# Design review: a minibinder for a VWA-containing CoxE family protein

The target is a VWA-containing CoxE family protein from Nitrospirota, and the sequence used may be just one domain of it.

Target sequence: MAPIVPDQTDLESQLGTLLRSGRTAGFSSERFDQCLRLIAQIPSPASQKAWFDLFYEQWTEFARTSDCLQGPLKESFESRLARLRAQIDQQQGRE

The site is almost entirely helical, with nonpolar side chains flanked by charged ones. The binder has 86 residues and meets it with two helices.

Starting design: SKEAEEEIEAHSGILEVIDKLTIYFLRVMVSIRLAQREVARSNLSKKEKRKKLRILQGDINIVDSVLDFLDDLYNKVNKKKEKAEQ

Predicted starting complex, target first:
Amino acid sequence: MAPIVPDQTDLESQLGTLLRSGRTAGFSSERFDQCLRLIAQIPSPASQKAWFDLFYEQWTEFARTSDCLQGPLKESFESRLARLRAQIDQQQGRE
Amino acid sequence: SKEAEEEIEAHSGILEVIDKLTIYFLRVMVSIRLAQREVARSNLSKKEKRKKLRILQGDINIVDSVLDFLDDLYNKVNKKKEKAEQ
């Protein structure tokens, strides 16, 4: 069988680049979406949790200081983060 | 001018190195969190686990400081590159 499953090393490289960019340029809606999509694809639950936590910390700091990320848009991103965190934490409990 | 182009290229090279270092330390952070998970799953007593997890949290704090330093360095070099582009 030839599943379309990205290599975890490649996913982590792309995440590293996105998080590095987020530290200096912030998190546009596009960069946010890209991070969520890549994190969701990480096969190892432990690695997925570690990368999510790192992303969450960096996004939270950006959101605290961002003038353009307020109100319903911010709440929408926070809701998406909370849902993914719950899914990841559920997967951690099953291991 | 050619001199300005050479200065821009030099600064761009430094930014690439800083980018690679930042990515490496982000991966180090992931490794530390994986080590924390391994401690949590171990057969050690709760007291021993808390001691080891506290040490690993200290390592996280050190890596955070390195990442903050690299952010500051990136911004300084990038500002110089932007000035040369003007």

Binder helix 1 runs past target R20, W51 and L54, while helix 2 lies beside target R23 and T24. All structures and binding changes described here are computational predictions, not laboratory measurements.

## Candidate 1: R33K

Binder R33, on helix 1, forms a salt bridge with target E57. Shortening it to lysine is expected to enhance affinity. K33 keeps the bridge and also rests against target A50, D53 and L54, so the slimmer side chain probably fits this surface better while still delivering a positive charge. This becomes the running best.

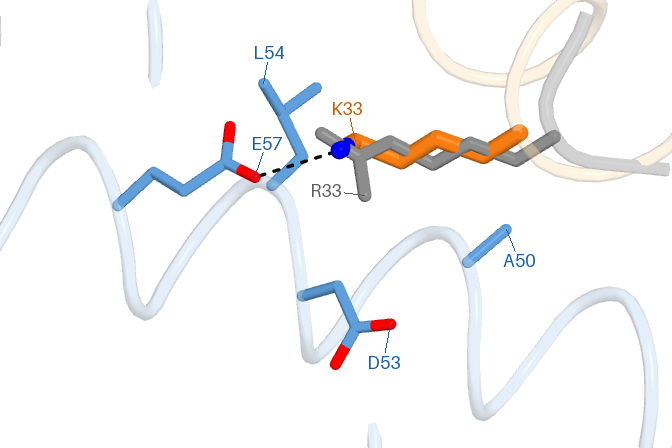
R33K near target A50, D53, L54 and E57, with the old side chain gray, the new one orange and target residues blue. In every panel, a dashed line is a polar contact in that particular model; the text counts only contacts that most of the models share.

## Candidate 2: R27N

On helix 1, binder R27 pairs with target E12 and leans on target W51. Asparagine is predicted to be harmless, though no improvement. It retains W51 but gives up the salt bridge, and binder Y74 loses touch with target R20. The E12 charge pair appears dispensable. The running best is unchanged.

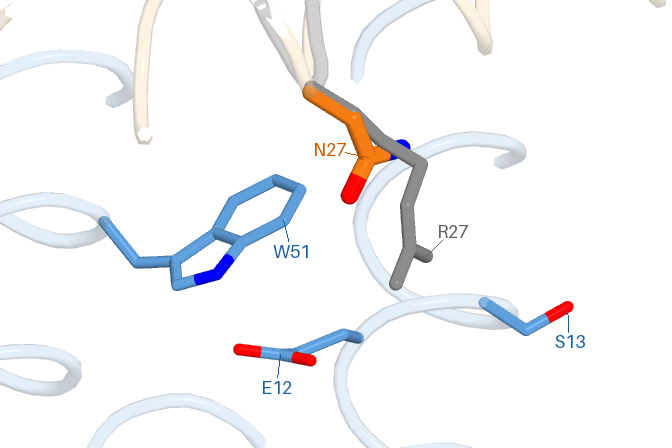
R27N with target E12, S13 and W51.

## Candidate 3: K33H

Binder K33 lies along target A50, D53 and L54 and bridges to E57. With histidine, the design is expected to be a much weaker binder. H33 still meets A50 and L54, but loses D53 and makes only a hydrogen bond to E57. A short, mostly neutral ring is probably a poor partner for these acids. K33 stays.

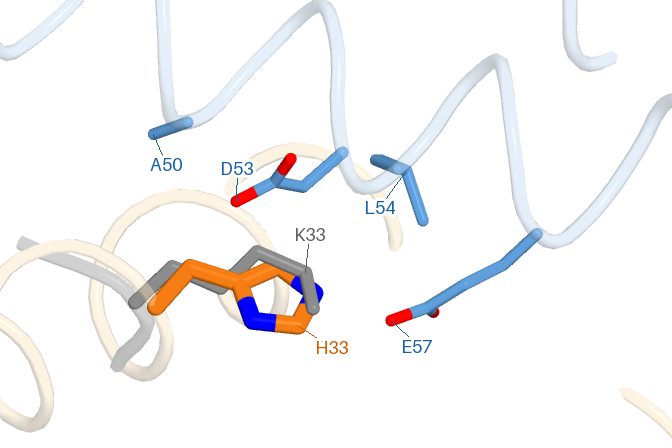
K33H beside target A50, D53, L54 and E57.

## Candidate 4: D68W+D71Y

Binder D68 and D71, on helix 2, both form salt bridges with target R23. Making them aromatic gives a large predicted loss. Both rings touch R23, and Y71 also contacts target R20 and hydrogen-bonds to Q58, but the bridges are gone. On helix 1, L26 gains target G16, while binder D19 and I23 lose packing with R20 and K33 leaves target A50. Lost charge, added bulk or both could be responsible. The pair is discarded.

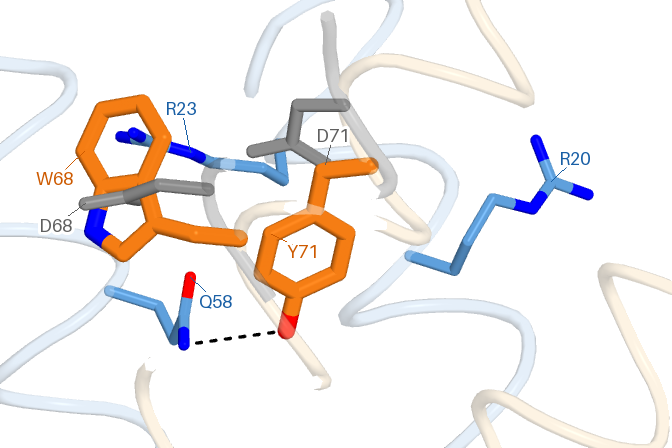
D71Y and D68W around target R20, R23 and Q58.

## Candidate 5: Y24S+A40R+V66T+D68N

Binder Y24 and A40 on helix 1 and V66 on helix 2 make no consistent target contact, whereas D68 bridges to target R23. Together the substitutions are predicted to be helpful. N68 hydrogen-bonds to R23, and the other three remain off the interface. The contacts do not explain the gain, and no single substitution can be credited, but position 68 evidently can do without a charge. All four enter the running best.

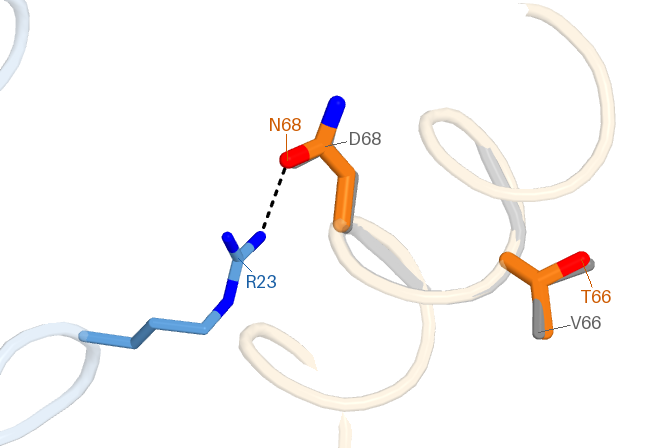
D68N and V66T, with target R23.

## Candidate 6: L26Y+D71E

Binder L26, midway along helix 1, nestles among target L19, R20 and L54, and binder D71 pairs with target R23. This combination is expected to reduce affinity sharply. E71 keeps its bridge, while Y26 trades R20 for target W51. Binder R27 gains packing with target E12, but binder I23 loses R20, and K33 and L34 lose target A50. The larger ring may displace helix 1, although E71 could share the blame. Neither is kept.

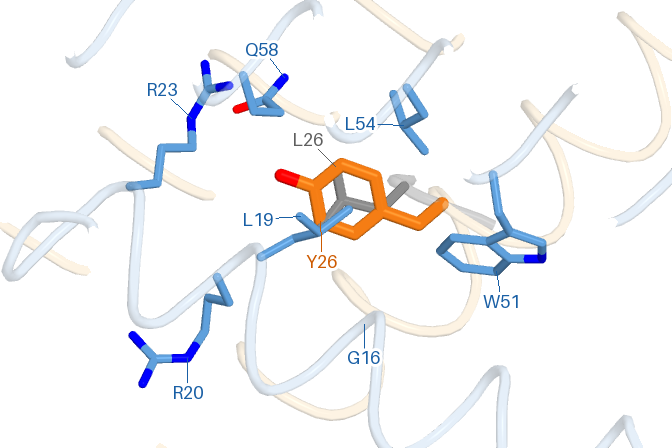
L26Y among target G16, L19, R20, R23, W51, L54 and Q58.

## Candidate 7: L26M

Here only binder L26 changes, at its seat between target L19, R20 and L54. Methionine is predicted to be harmful. It keeps those neighbors and even reaches target R23, so the contacts alone do not account for the loss. Compact, branched leucine may fill the space better than a flexible chain does. L26 remains.

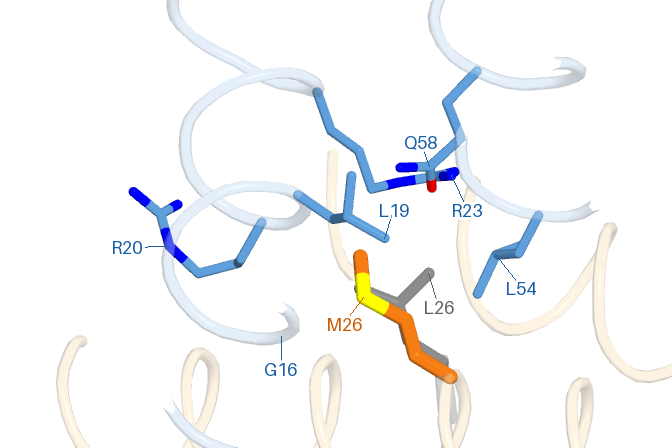
L26M with target G16, L19, R20, R23, L54 and Q58.

## Candidate 8: F69S+E85M

Neither binder F69 nor E85, both on helix 2, has a lasting contact with the target. Predicted affinity is essentially unchanged by the pair. The new residues are also off the interface, which probably explains the indifference. They are not carried forward.

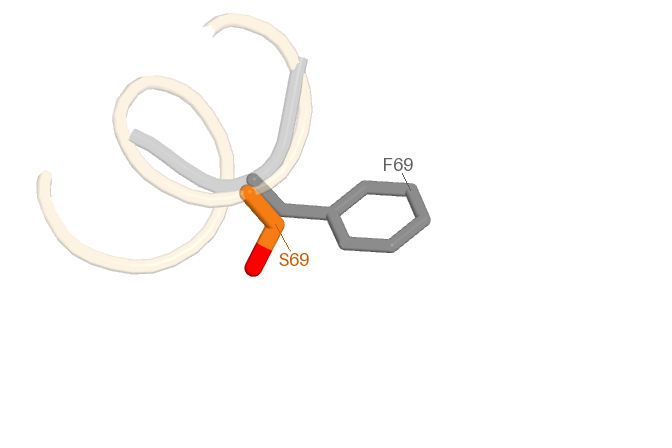
F69S, with no target residue near enough to be drawn.

## Candidate 9: D19N+D71E

Binder D19 on helix 1 forms a salt bridge with target R20, as binder D71 does with target R23. The result is a large predicted loss. N19 still touches R20, but with a hydrogen bond in place of the bridge. E71 keeps R23 and reaches target T24, while binder Y74 loses T24, I23 loses R20, and K33 loses target A50. Removing one charge and moving the other outward may each hurt, and this candidate cannot separate them. Both aspartates stay.

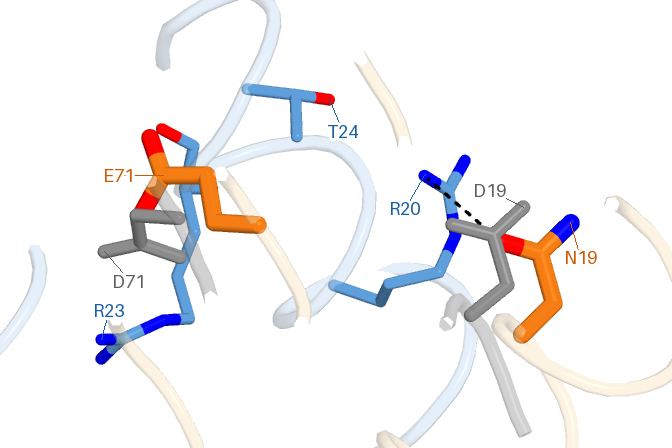
D71E and D19N facing target R20, R23 and T24.

## Candidate 10: V30I

Binder V30, on helix 1, sits against target W51. Isoleucine is expected to leave affinity about where it was. I30 additionally touches target A50 and L54, suggesting room for another methylene but little benefit from it. The running best keeps valine.

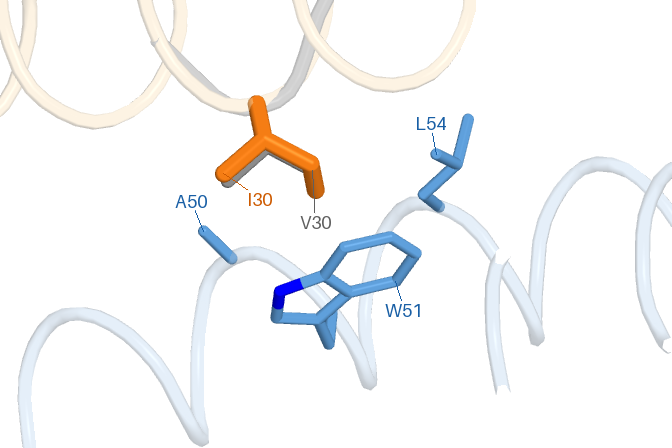
V30I next to target A50, W51 and L54.

## Candidate 11: D19S+L26E+R27P+M29Q

On binder helix 1, D19 bridges to target R20, L26 contacts target L19, R20 and L54, R27 pairs with target E12, and M29 grazes L54. The variant is expected to be a far weaker binder, and its pose shifts. S19 hydrogen-bonds to R20, E26 retains only L54, and P27 and Q29 have no stable target contact. Binder T22, I23 and K33 also lose contacts. A charge in a nonpolar seat, a proline within a helix and lost salt bridges are all plausible causes. The set is dropped.

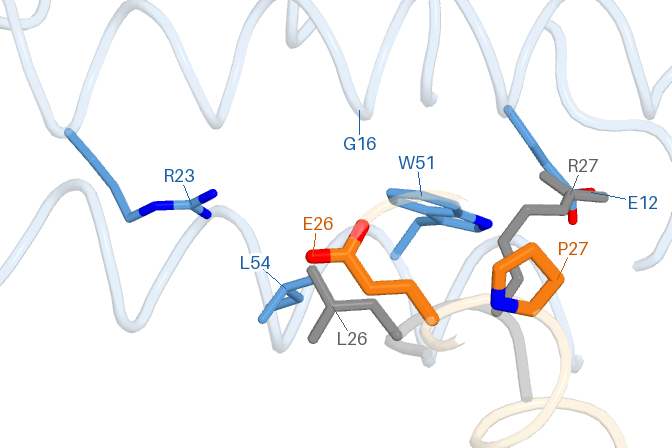
L26E and R27P with target E12, G16, R23, W51 and L54, the old binder laid onto the new pose.

## Candidate 12: R27H+D64K

Binder R27 bridges to target E12, while D64 on helix 2 has no regular target partner. Changing both yields a predicted gain. H27 lies against target E12 and W51, and K64 just brushes target E57. The ring may suit the tryptophan, and replacing an acid with a base may be favorable near E57, but neither effect is isolated. Both join the running best.

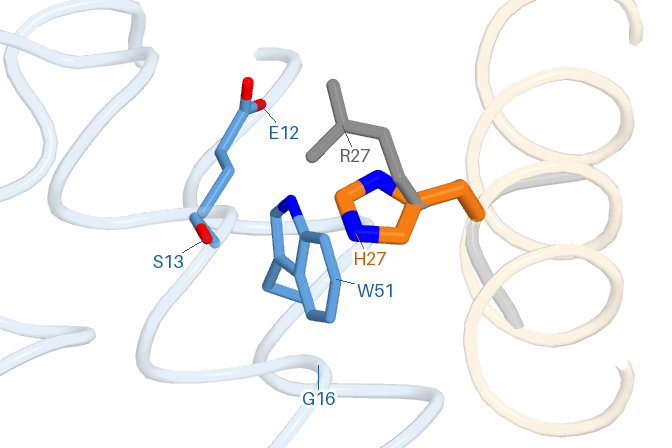
R27H beside target E12, S13, G16 and W51.

## Candidate 13: L26G+V30F

Binder L26 contacts target L19, R20 and L54, and binder V30, one turn along, contacts target W51. Replacing both is predicted to be very harmful. The binder cannot be placed reliably, so new contacts cannot be read. Glycine would presumably leave a cavity and loosen the helix, while phenylalanine might crowd W51. The running best stands.

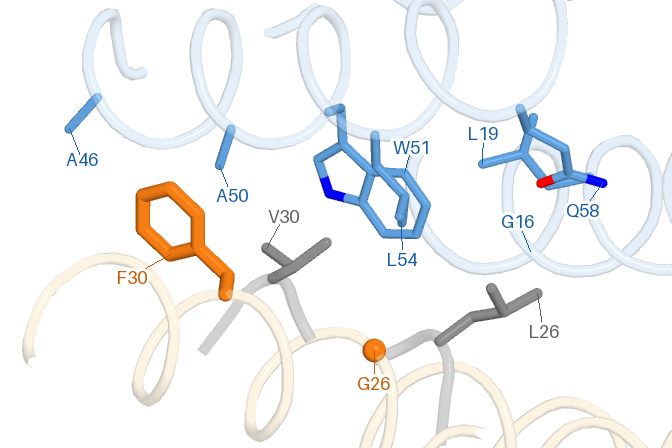
L26G and V30F with target G16, L19, A46, A50, W51, L54 and Q58.

## Candidate 14: K2P+V28T+S45G+Q86A

Binder K2 and V28 on helix 1, and S45 and Q86 in loop regions, do not engage the target consistently. The set is predicted to be harmless, with no real gain. The replacements stay clear of the target too, which likely accounts for the result. None is adopted.

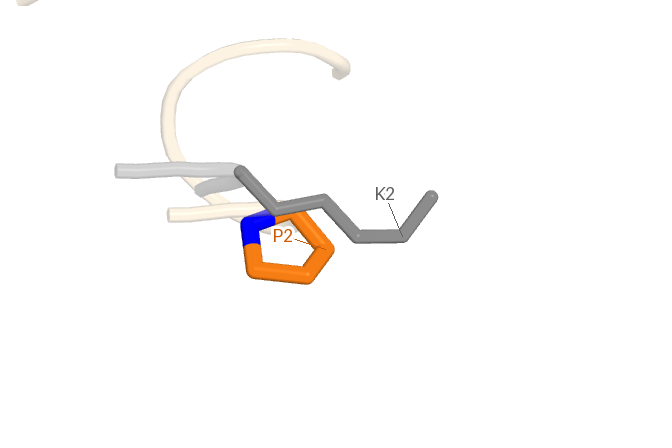
K2P, too far from the target for any of its residues to be drawn.

## Candidate 15: H27F

Binder H27 rests on target E12 and W51. Phenylalanine is expected to bind about equally well. It touches the same residues, suggesting that histidine's polar nitrogens are not needed here. The running best retains H27.

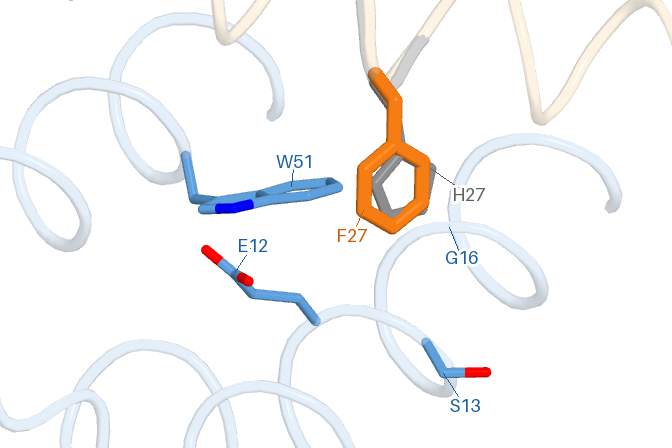
H27F near target E12, S13, G16 and W51.

## Candidate 16: D19N+L26M+L34Y+Y74V

Binder D19 bridges to target R20, and L26 sits among target L19, R20 and L54. Binder L34 covers target A46 and A50, and Y74 on helix 2 meets target T24. The substitutions are expected to reduce affinity greatly. N19 exchanges the bridge for a hydrogen bond, M26 extends to target R23, Y34 loses A50, and V74 only skims R20 and T24. Binder M29 and K33 also leave L54, and R37 loses its bridge to target E95. L26M alone gave a smaller predicted loss, so the others probably add to the damage. All are set aside.

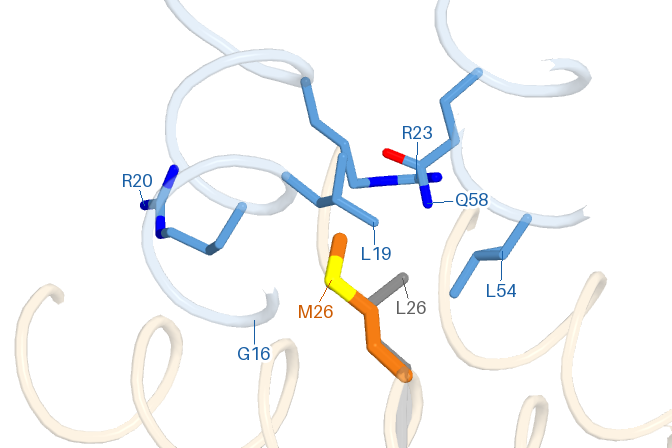
L26M amid target G16, L19, R20, R23, L54 and Q58.

## Candidate 17: L26R+Y74F

Binder L26 occupies the space between target L19, R20 and L54, and binder Y74 touches target T24. This design is expected to be a much weaker binder, and no trustworthy pose emerges. A long cation in a nonpolar seat near target R20 and R23 seems a likelier cause than a missing hydroxyl, though neither is tested alone. The pair is not retained.

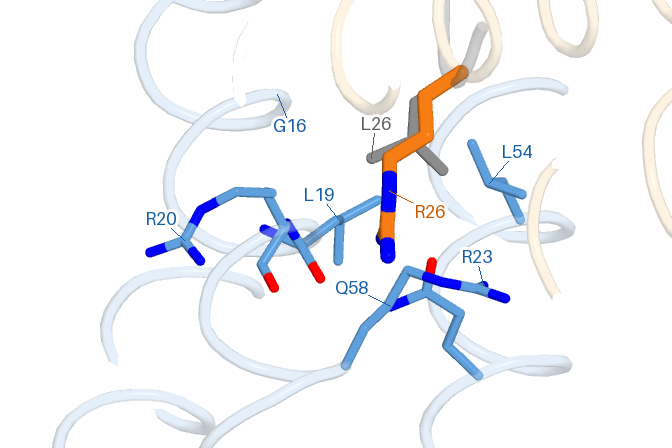
L26R with target G16, L19, R20, R23, L54 and Q58, the variant laid onto the earlier design's pose.

## The final design

Candidate 12 is the overall best, carrying Y24S+R27H+R33K+A40R+D64K+V66T+D68N. It is expected to be a much stronger binder than the starting design, and its interface is modelled with confidence.

Final sequence: SKEAEEEIEAHSGILEVIDKLTISFLHVMVSIKLAQREVRRSNLSKKEKRKKLRILQGDINIVKSTLNFLDDLYNKVNKKKEKAEQ

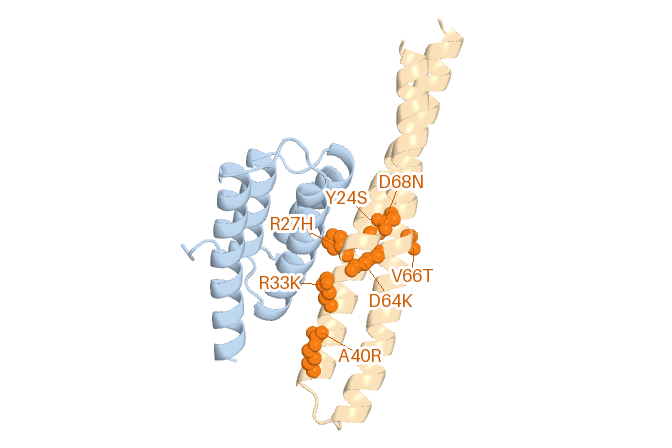
The final complex, with the target pale blue, the binder pale orange and side chains that differ from the start as orange spheres.

## What this target wants

The predictions favor a nonpolar stripe on binder helix 1, formed by I23, L26, M29, V30 and L34, against target G16, T17, L19, A46, A50, W51 and L54. Leucine is the choice at binder position 26: every candidate replacing it shows a predicted loss, although only methionine is tested alone. Position 30 accepts valine or isoleucine, and position 27 tolerates varied side chains, with no apparent need for a salt bridge to target E12.

Around that stripe, the predictions favor complementary charges. Lysine at binder position 33, facing target E57, is the only individually demonstrated predicted gain, outperforming arginine and, by a wide margin, histidine. Binder D19 and D71 opposite target R20 and R23 look worth keeping, though they are only changed alongside other positions, and neutral asparagine suffices at 68. Binder R37 and R41 pair with target E95 in the final model, but neither is varied.

The predictions argue against aromatics at 68 and 71 together, and against combinations that put charge, bulk or glycine at 26 or proline at 27. Extra contacts alone do not guarantee a predicted gain, as L26M and V30I show.